# Interface replacements in an antibody Fv against a DUF2635 protein

Target, a DUF2635 domain-containing protein from Stenotrophomonas: MNTAFLVPRKGLTVLQPRSAKNPTPVPLPAEGATVPLTSYWRRRLAVGDVVHSPPPKAAKTTITDKTGE

Starting Fv (heavy chain H: and light chain L:, each numbered sequentially): VH: QVQLQQSAAELARPGASVKMSCKASGYIFTNYDMHWIKQRPGQGLEWIGYINPEDGESEYNQKFRDKTTLTADKSSSTAYMQLSSLTSEDSAVYYCARLQLTTDPLDYWGQGTLVTVSA VL: QAVVTQESALTTSPGETVTLTCRSSTGAITTGDYVNWVQEKPDHLFTGLIGGTSNRVPGVPARFSGSLIGDKAALTITGAQTEDEAIYFCALESGTPTVFGGGTKLTVL

In silico complex, binder last:
Amino acid sequence: MNTAFLVPRKGLTVLQPRSAKNPTPVPLPAEGATVPLTSYWRRRLAVGDVVHSPPPKAAKTTITDKTGE
Amino acid sequence: QVQLQQSAAELARPGASVKMSCKASGYIFTNYDMHWIKQRPGQGLEWIGYINPEDGESEYNQKFRDKTTLTADKSSSTAYMQLSSLTSEDSAVYYCARLQLTTDPLDYWGQGTLVTVSA
Amino acid sequence: QAVVTQESALTTSPGETVTLTCRSSTGAITTGDYVNWVQEKPDHLFTGLIGGTSNRVPGVPARFSGSLIGDKAALTITGAQTEDEAIYFCALESGTPTVFGGGTKLTVL
């Protein structure tokens, strides 16, 4: 499943899809979230209700992974 | 001249499976999601699910998840829906419909495939 | 799952303006939701009219418009014609799977 980090267009409330875990729809956070690129999100992208954004940087406690591949 | 041509009516017994087709023409098949909709006599419409013909990505209405399988064949521009474990509640007309991504309409619909389940 | 409710039947006359409505059991329909309007004519002839609540499908007559009115979505036919006699379904997408309303039978006398 392809995913993307998406933010809502400034000033717009964009609901997230309901799920068994979240049966009441909640807004996509203004700072964004990683979502699966389902038909719902592909359509929100196509009309510009959401846009791609770089995700917020994680805290630097996990950076000792292997590099050089 | 977008067209969605659906396969012929099906007569089936309870417990059987049927597989119907929706052949698309007049547009680039892989650029649009294909939706499937059920209509029973005297009932409204029920959304079944969609398939993205480009990569096979699908979502199903939970009611139909164990009932239906959606597939697509890029080379023939044909979407398929298989219904399994048929009961009399599956007797309906089934439609394919194309979704336009930028304005969100189900703009073009097939003519429907009648499925009749009888003992 | 939401229940989407439409008038079961409406009657109008040629030249009149008629408004069909679409209501959700889970609350107001807002700009964060997406509404389709679909027309069914005899012998199961379905065509899309409106997507994204207000976006007319190319080729659909300008007399058809979609909007939000109060807590509901609406399809307005401004200057109804005899050929507009049909069943009209709304479909609501509010975060997840599309739910169709029961359909409104419009009679144009």

All structures and outcomes here are computational predictions, and none has been tested experimentally.

## Around the target's Arg42 and Arg43

Variant 1 has glutamate in place of H:Asp33, asparagine in place of H:Leu101 and tyrosine in place of L:Glu93. All told, it is predicted to bind far more weakly than the starting design, which remains the parent. In the parent, H:Asp33 engages Ser39 and Arg42 (unprefixed residues are the target's), H:Leu101 rests against Arg43, and L:Glu93 pairs with Arg43. The variant cannot be placed reliably, so disrupted charge pairing is only a possible cause.

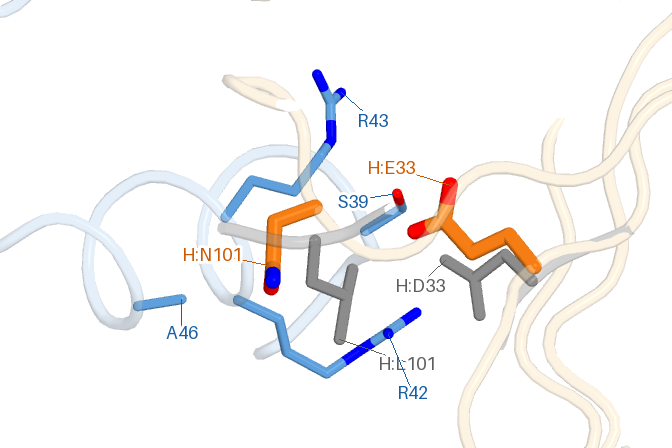
Asparagine in place of H:Leu101 and glutamate in place of H:Asp33 are overlaid on the parent's pose, with old side chains gray, new ones orange and target Ser39, Arg42, Arg43 and Ala46 blue. Only one of the repeated predictions is pictured each time, with dashes for its possible hydrogen bonds; a bond that most other predictions lack is treated as absent in the text.

Variant 2 has tyrosine in place of H:Asn52, asparagine in place of L:Gly95 and tryptophan in place of L:Thr98. For this binder, the combination greatly helps predicted binding, and it becomes the parent. H:Tyr52 lies against Arg42, which asparagine only grazed, plausibly because an aromatic ring suits arginine's flat guanidinium group. L:Asn95 turns a glancing contact into packing against Pro17 and Arg18, with a hydrogen bond to the Arg18 backbone, while L:Trp98 just brushes Arg43. The individual contributions are unresolved.

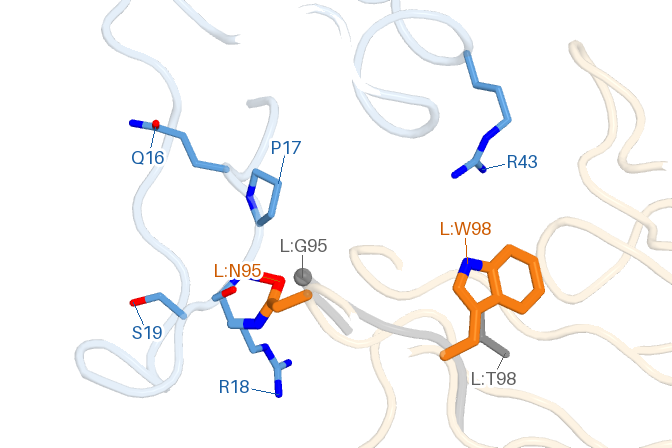
Asparagine in place of L:Gly95 and tryptophan in place of L:Thr98 appear near Pro17, Arg18 and Arg43, with the old binder overlaid on the new pose.

Variant 3 has threonine in place of H:Tyr52 and aspartate in place of L:Gly32. Per the model, this pair probably impairs recognition severely, and it is dropped. Threonine removes the ring beside Arg42, and aspartate adds charge where glycine skimmed the nonpolar Leu15. Either could be costly, but no dependable pose emerges to show which.

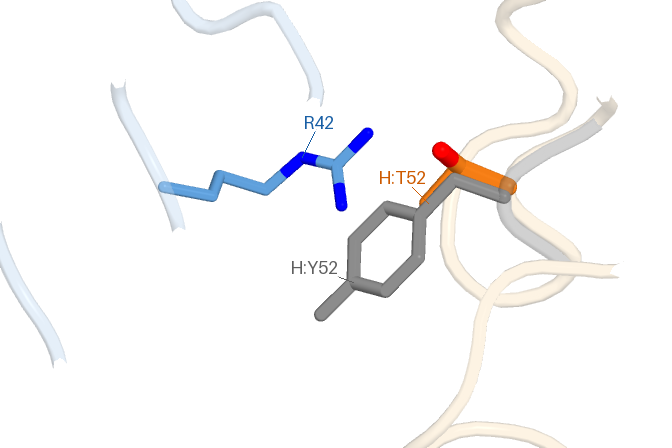
Threonine in place of H:Tyr52 is overlaid on the parent's pose beside Arg42.

Variant 4 has aspartate in place of H:Tyr52, methionine in place of H:Glu57 and leucine in place of L:Asn95. Given these replacements, the model would expect greatly diminished binding, so the parent stays. In a shifted pose, H:Asp52 gains a salt bridge to Arg42, while H:Met57 gives one up and meets Leu37 and Thr38. L:Leu95 loses the hydrogen bond to the Arg18 backbone. The new charge pair apparently cannot offset the losses.

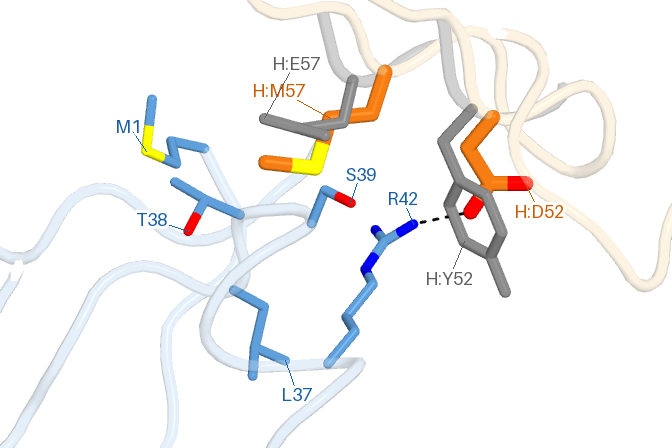
Methionine in place of H:Glu57 and aspartate in place of H:Tyr52 appear with Met1, Leu37, Thr38 and Arg42.

## CDR-H3 and the target helix

Variant 5 has threonine in place of H:Tyr50, glutamate in place of H:Leu101 and leucine in place of L:Glu93. All told, it is predicted to bind much more weakly and is discarded. The parent's residues respectively hydrogen-bond to the Ser39 backbone, cover Ala46 and pair with Arg43. Each replacement seems chemically ill suited to the old role, although the variant's pose is too uncertain to interpret.

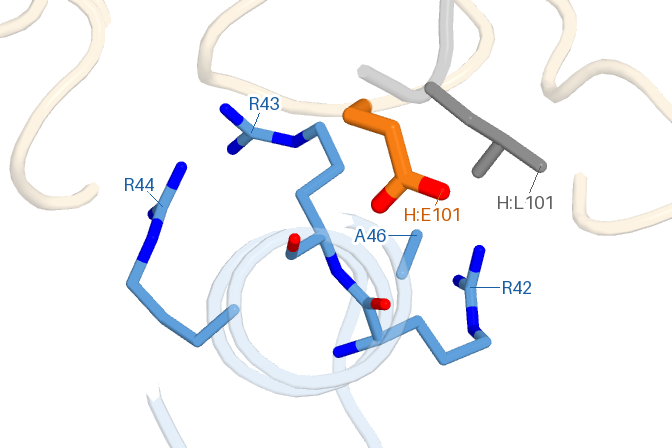
Glutamate in place of H:Leu101 is overlaid on the parent's pose near Arg42, Arg43, Arg44 and Ala46.

Variant 6 has aspartate in place of H:Leu101, lysine in place of H:Thr102 and arginine in place of H:Asp104. For this binder, the set strongly hinders predicted binding and is not kept. H:Asp101 loses the packing against Ala46, H:Lys102 loses Val47, and H:Arg104 forfeits the salt bridges to Arg43 and Arg44. New hydrogen bonds from the binder's backbone to Arg43 seem poor compensation for reversing a charge beside this basic helix.

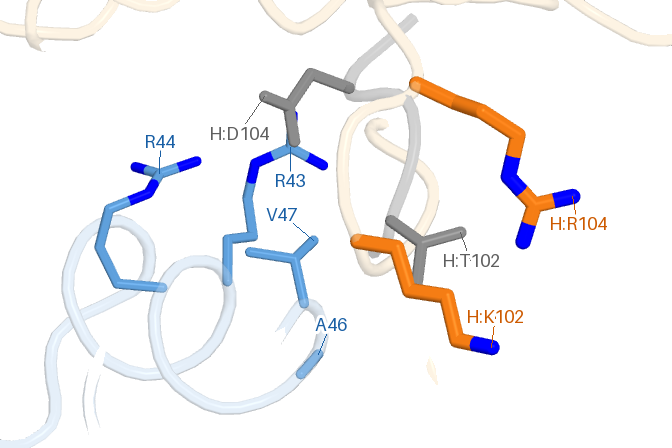
Lysine in place of H:Thr102 and arginine in place of H:Asp104 appear with Arg43, Arg44, Ala46 and Val47.

## The Arg18 loop and the helix arginines

Variant 7 has glutamine in place of H:Glu57 and tryptophan in place of L:Ser94. Per the model, the pair probably enhances recognition, and both are carried forward. H:Gln57 stays against Met1 and exchanges the Arg42 salt bridge for a hydrogen bond. Where serine made no lasting contact, L:Trp94 spreads across Arg18, Ser19 and Pro23. Burial of this loop by the broad indole is a plausible benefit, though neither replacement is tested alone.

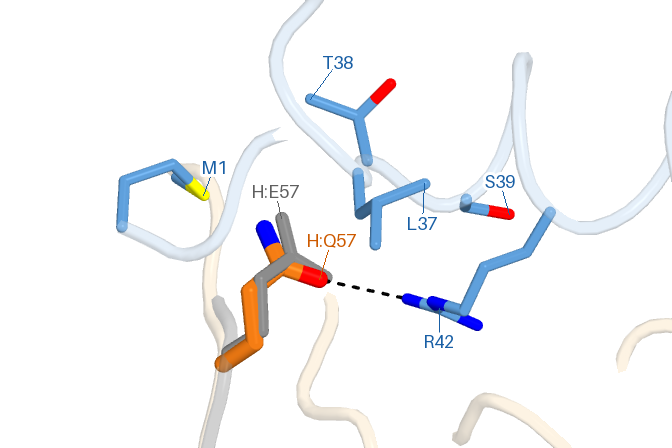
Glutamine in place of H:Glu57 appears with Met1, Leu37, Thr38, Ser39 and Arg42.

Variant 8 has serine in place of both H:Asp55 and L:Gly32. Given these replacements, the model would expect essentially unaltered binding, and the parent is retained. H:Ser55 loses a faint contact with Asn2, while L:Ser32 sits more firmly against Leu15. These small changes may matter little or cancel out.

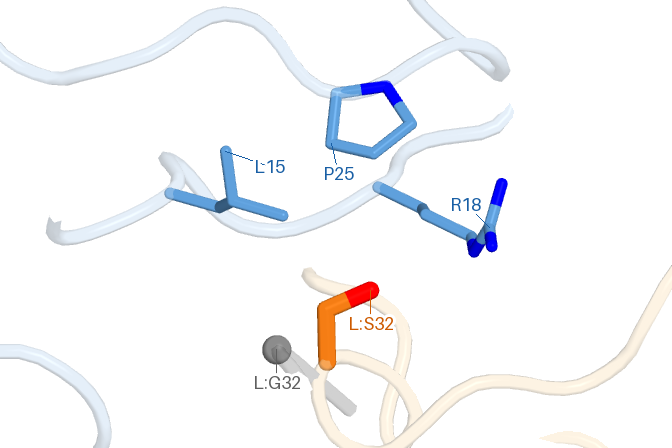
Serine in place of L:Gly32 appears with Leu15, Arg18 and Pro25.

Variant 9 has aspartate in place of H:Leu99 and glutamate in place of L:Asp33. All told, it is predicted to bind more weakly and is set aside. L:Glu33 preserves the salt bridge to Arg18. H:Asp99 trades packing against Arg43 for a salt bridge, but H:Asp104 loses its own hold on that arginine. The added acid thus appears to displace an existing partner while removing nonpolar support.

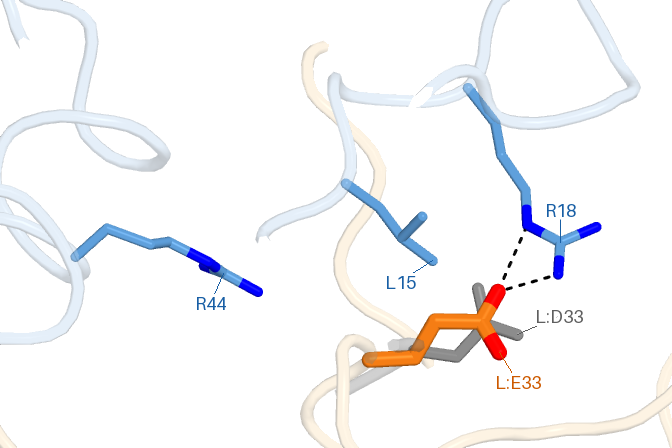
Glutamate in place of L:Asp33 appears with Leu15, Arg18 and Arg44.

Variant 10 has glutamate in place of H:Asp33 and arginine in place of H:Leu101. For this binder, the pair sharply hinders predicted binding, so the parent stands. H:Glu33 still engages Ser39 and Arg42, whereas H:Arg101 only skims Arg43 and Ala46. Positive charge beside the basic helix may be unfavorable, but a cost from the longer acid cannot be excluded.

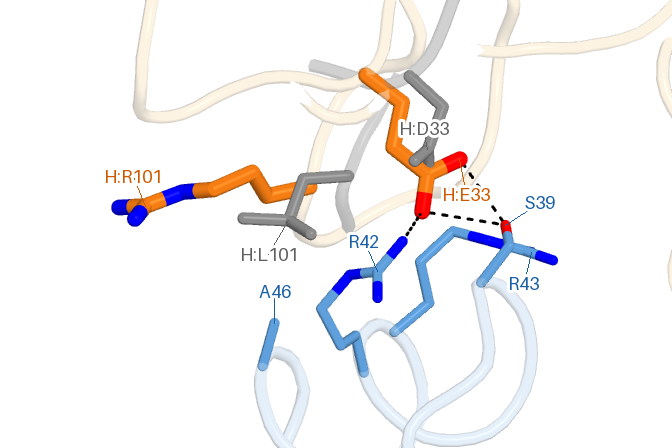
Glutamate in place of H:Asp33 and arginine in place of H:Leu101 appear with Ser39, Arg42, Arg43 and Ala46.

Variant 11 has valine in place of H:Leu101 and glycine in place of L:Pro97. Per the model, these probably enhance recognition, and the variant becomes the parent. Valine touches Ala46 more lightly than leucine, and neither L:Pro97 nor L:Gly97 contacts the target consistently. Although L:Tyr34 gains a hydrogen bond to Arg44, the replaced residues' own contacts do not explain the improvement.

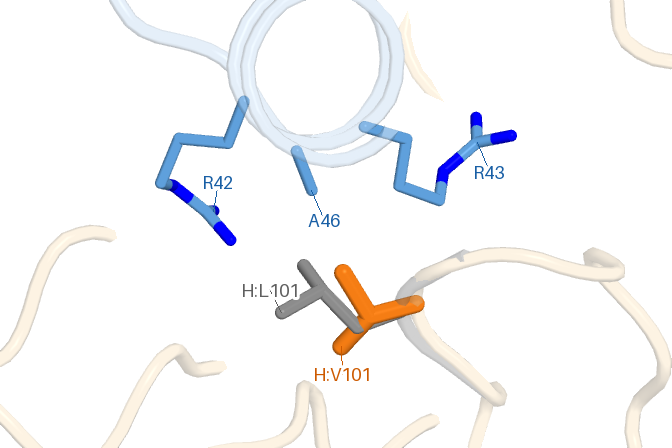
Valine in place of H:Leu101 appears with Arg42, Arg43 and Ala46.

## CDR-H2 and the light-chain loops

Variant 12 has serine in place of H:Tyr52 and isoleucine in place of L:Thr96. Given this pair, the model would expect much diminished binding, and neither is kept. L:Ile96 grazes Thr38 just as threonine did, but H:Ser52 scarcely reaches Arg42. Loss of the aromatic packing is the likelier cause, consistent with variants 3 and 4.

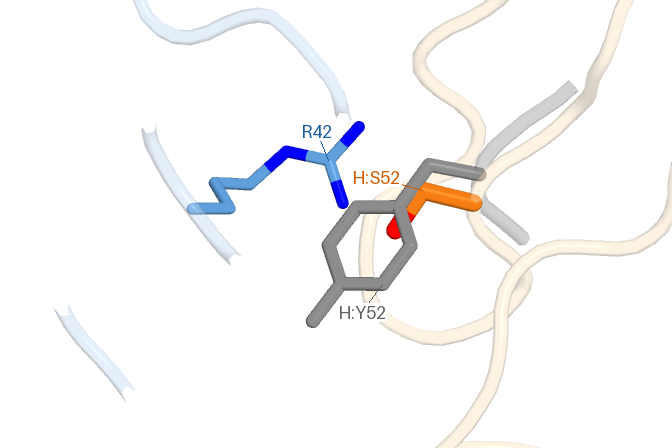
Serine in place of H:Tyr52 appears beside Arg42.

Variant 13 has arginine in place of both H:Gln57 and L:Thr30. All told, it is predicted to bind more weakly, leaving the parent unchanged. H:Arg57 reaches Leu37, Thr38 and the Asn2 backbone but loses the hydrogen bond to Arg42. L:Arg30 brings positive charge close to Arg18, which threonine only brushed, suggesting repulsion.

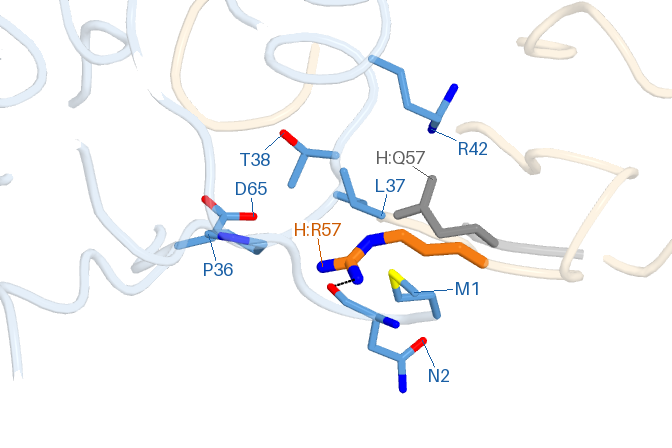
Arginine in place of H:Gln57 appears with Asn2, Leu37, Thr38 and Arg42.

Variant 14 has phenylalanine in place of both H:Leu106 and L:Tyr34, and glycine in place of L:Thr96. For this binder, the set helps predicted binding and gives the new parent. L:Phe34 stays against Tyr40 and Arg44 without the hydrogen bond to Arg44, so the hydroxyl seems dispensable. H:Phe106 and L:Gly96 make no persistent target contact. Elsewhere, H:Thr102 gains packing against Ala46 and the L:Thr26 backbone hydrogen-bonds to Arg18, so the benefit may be indirect.

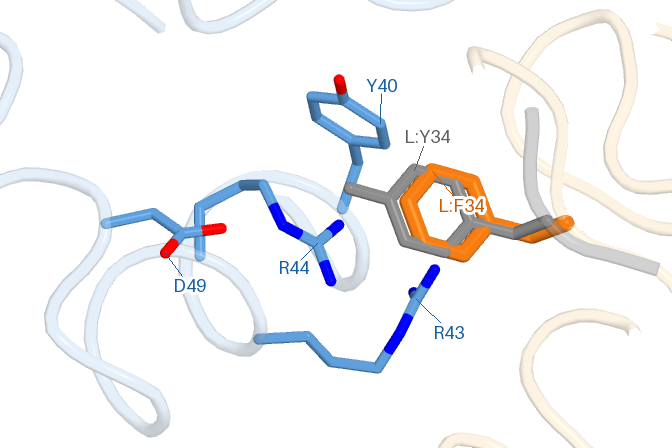
Phenylalanine in place of L:Tyr34 appears with Tyr40, Arg43, Arg44 and Asp49.

Variant 15 has threonine in place of H:Tyr52 and leucine in place of H:Thr102. Per the model, the pair probably impairs recognition, and it is not adopted. H:Leu102 maintains packing against Ala46 and Val47, but H:Thr52 hardly meets Arg42. H:Asp33, H:Asp55 and H:Gln57 also lose hydrogen bonds to the target, suggesting that the tyrosine helps organize its surroundings.

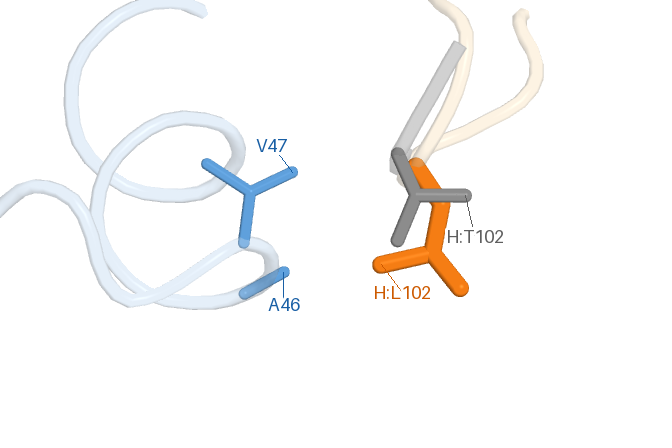
Leucine in place of H:Thr102 appears with Ala46 and Val47.

## The whole interface

The best design is variant 14, which accumulates the replacements of variants 2, 7, 11 and 14. Its interface is modelled with confidence, and its predicted binding is far better than the starting design's.

Final sequence: VH: QVQLQQSAAELARPGASVKMSCKASGYIFTNYDMHWIKQRPGQGLEWIGYIYPEDGQSEYNQKFRDKTTLTADKSSSTAYMQLSSLTSEDSAVYYCARLQVTTDPFDYWGQGTLVTVSA VL: QAVVTQESALTTSPGETVTLTCRSSTGAITTGDFVNWVQEKPDHLFTGLIGGTSNRVPGVPARFSGSLIGDKAALTITGAQTEDEAIYFCALEWNGGWVFGGGTKLTVL

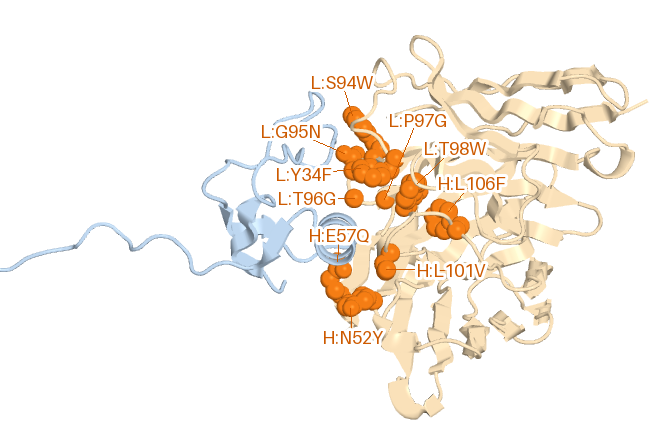
The final complex shows the target in pale blue and the binder in pale orange, with side chains that differ from the start as orange spheres.

The predictions favor a binder that meets the target's arginines with both well-placed acids and aromatic surfaces. H:Asp33 pairs with Arg42, L:Glu93 with Arg43, H:Asp104 with Arg43 and Arg44, and L:Asp33 with Arg18. Among the rings, H:Tyr52 covers Arg42, H:Tyr50 meets Ser39, L:Phe34 lies against Tyr40 and Arg44, and L:Trp94 spans the Arg18 loop. Amides at H:Gln57 and L:Asn95 suit hydrogen bonding to Arg42 and the loop backbone, while uncharged H:Leu99, H:Val101 and H:Thr102 suit the helix from Arg43 to Val47.

The predictions disfavor small residues at H:52, polar or charged ones at H:101, an extra acid at H:99, loss of the acids at H:104 or L:93, and positive charge near the target's arginines. Because every variant combines replacements, these preferences for individual positions remain inferences.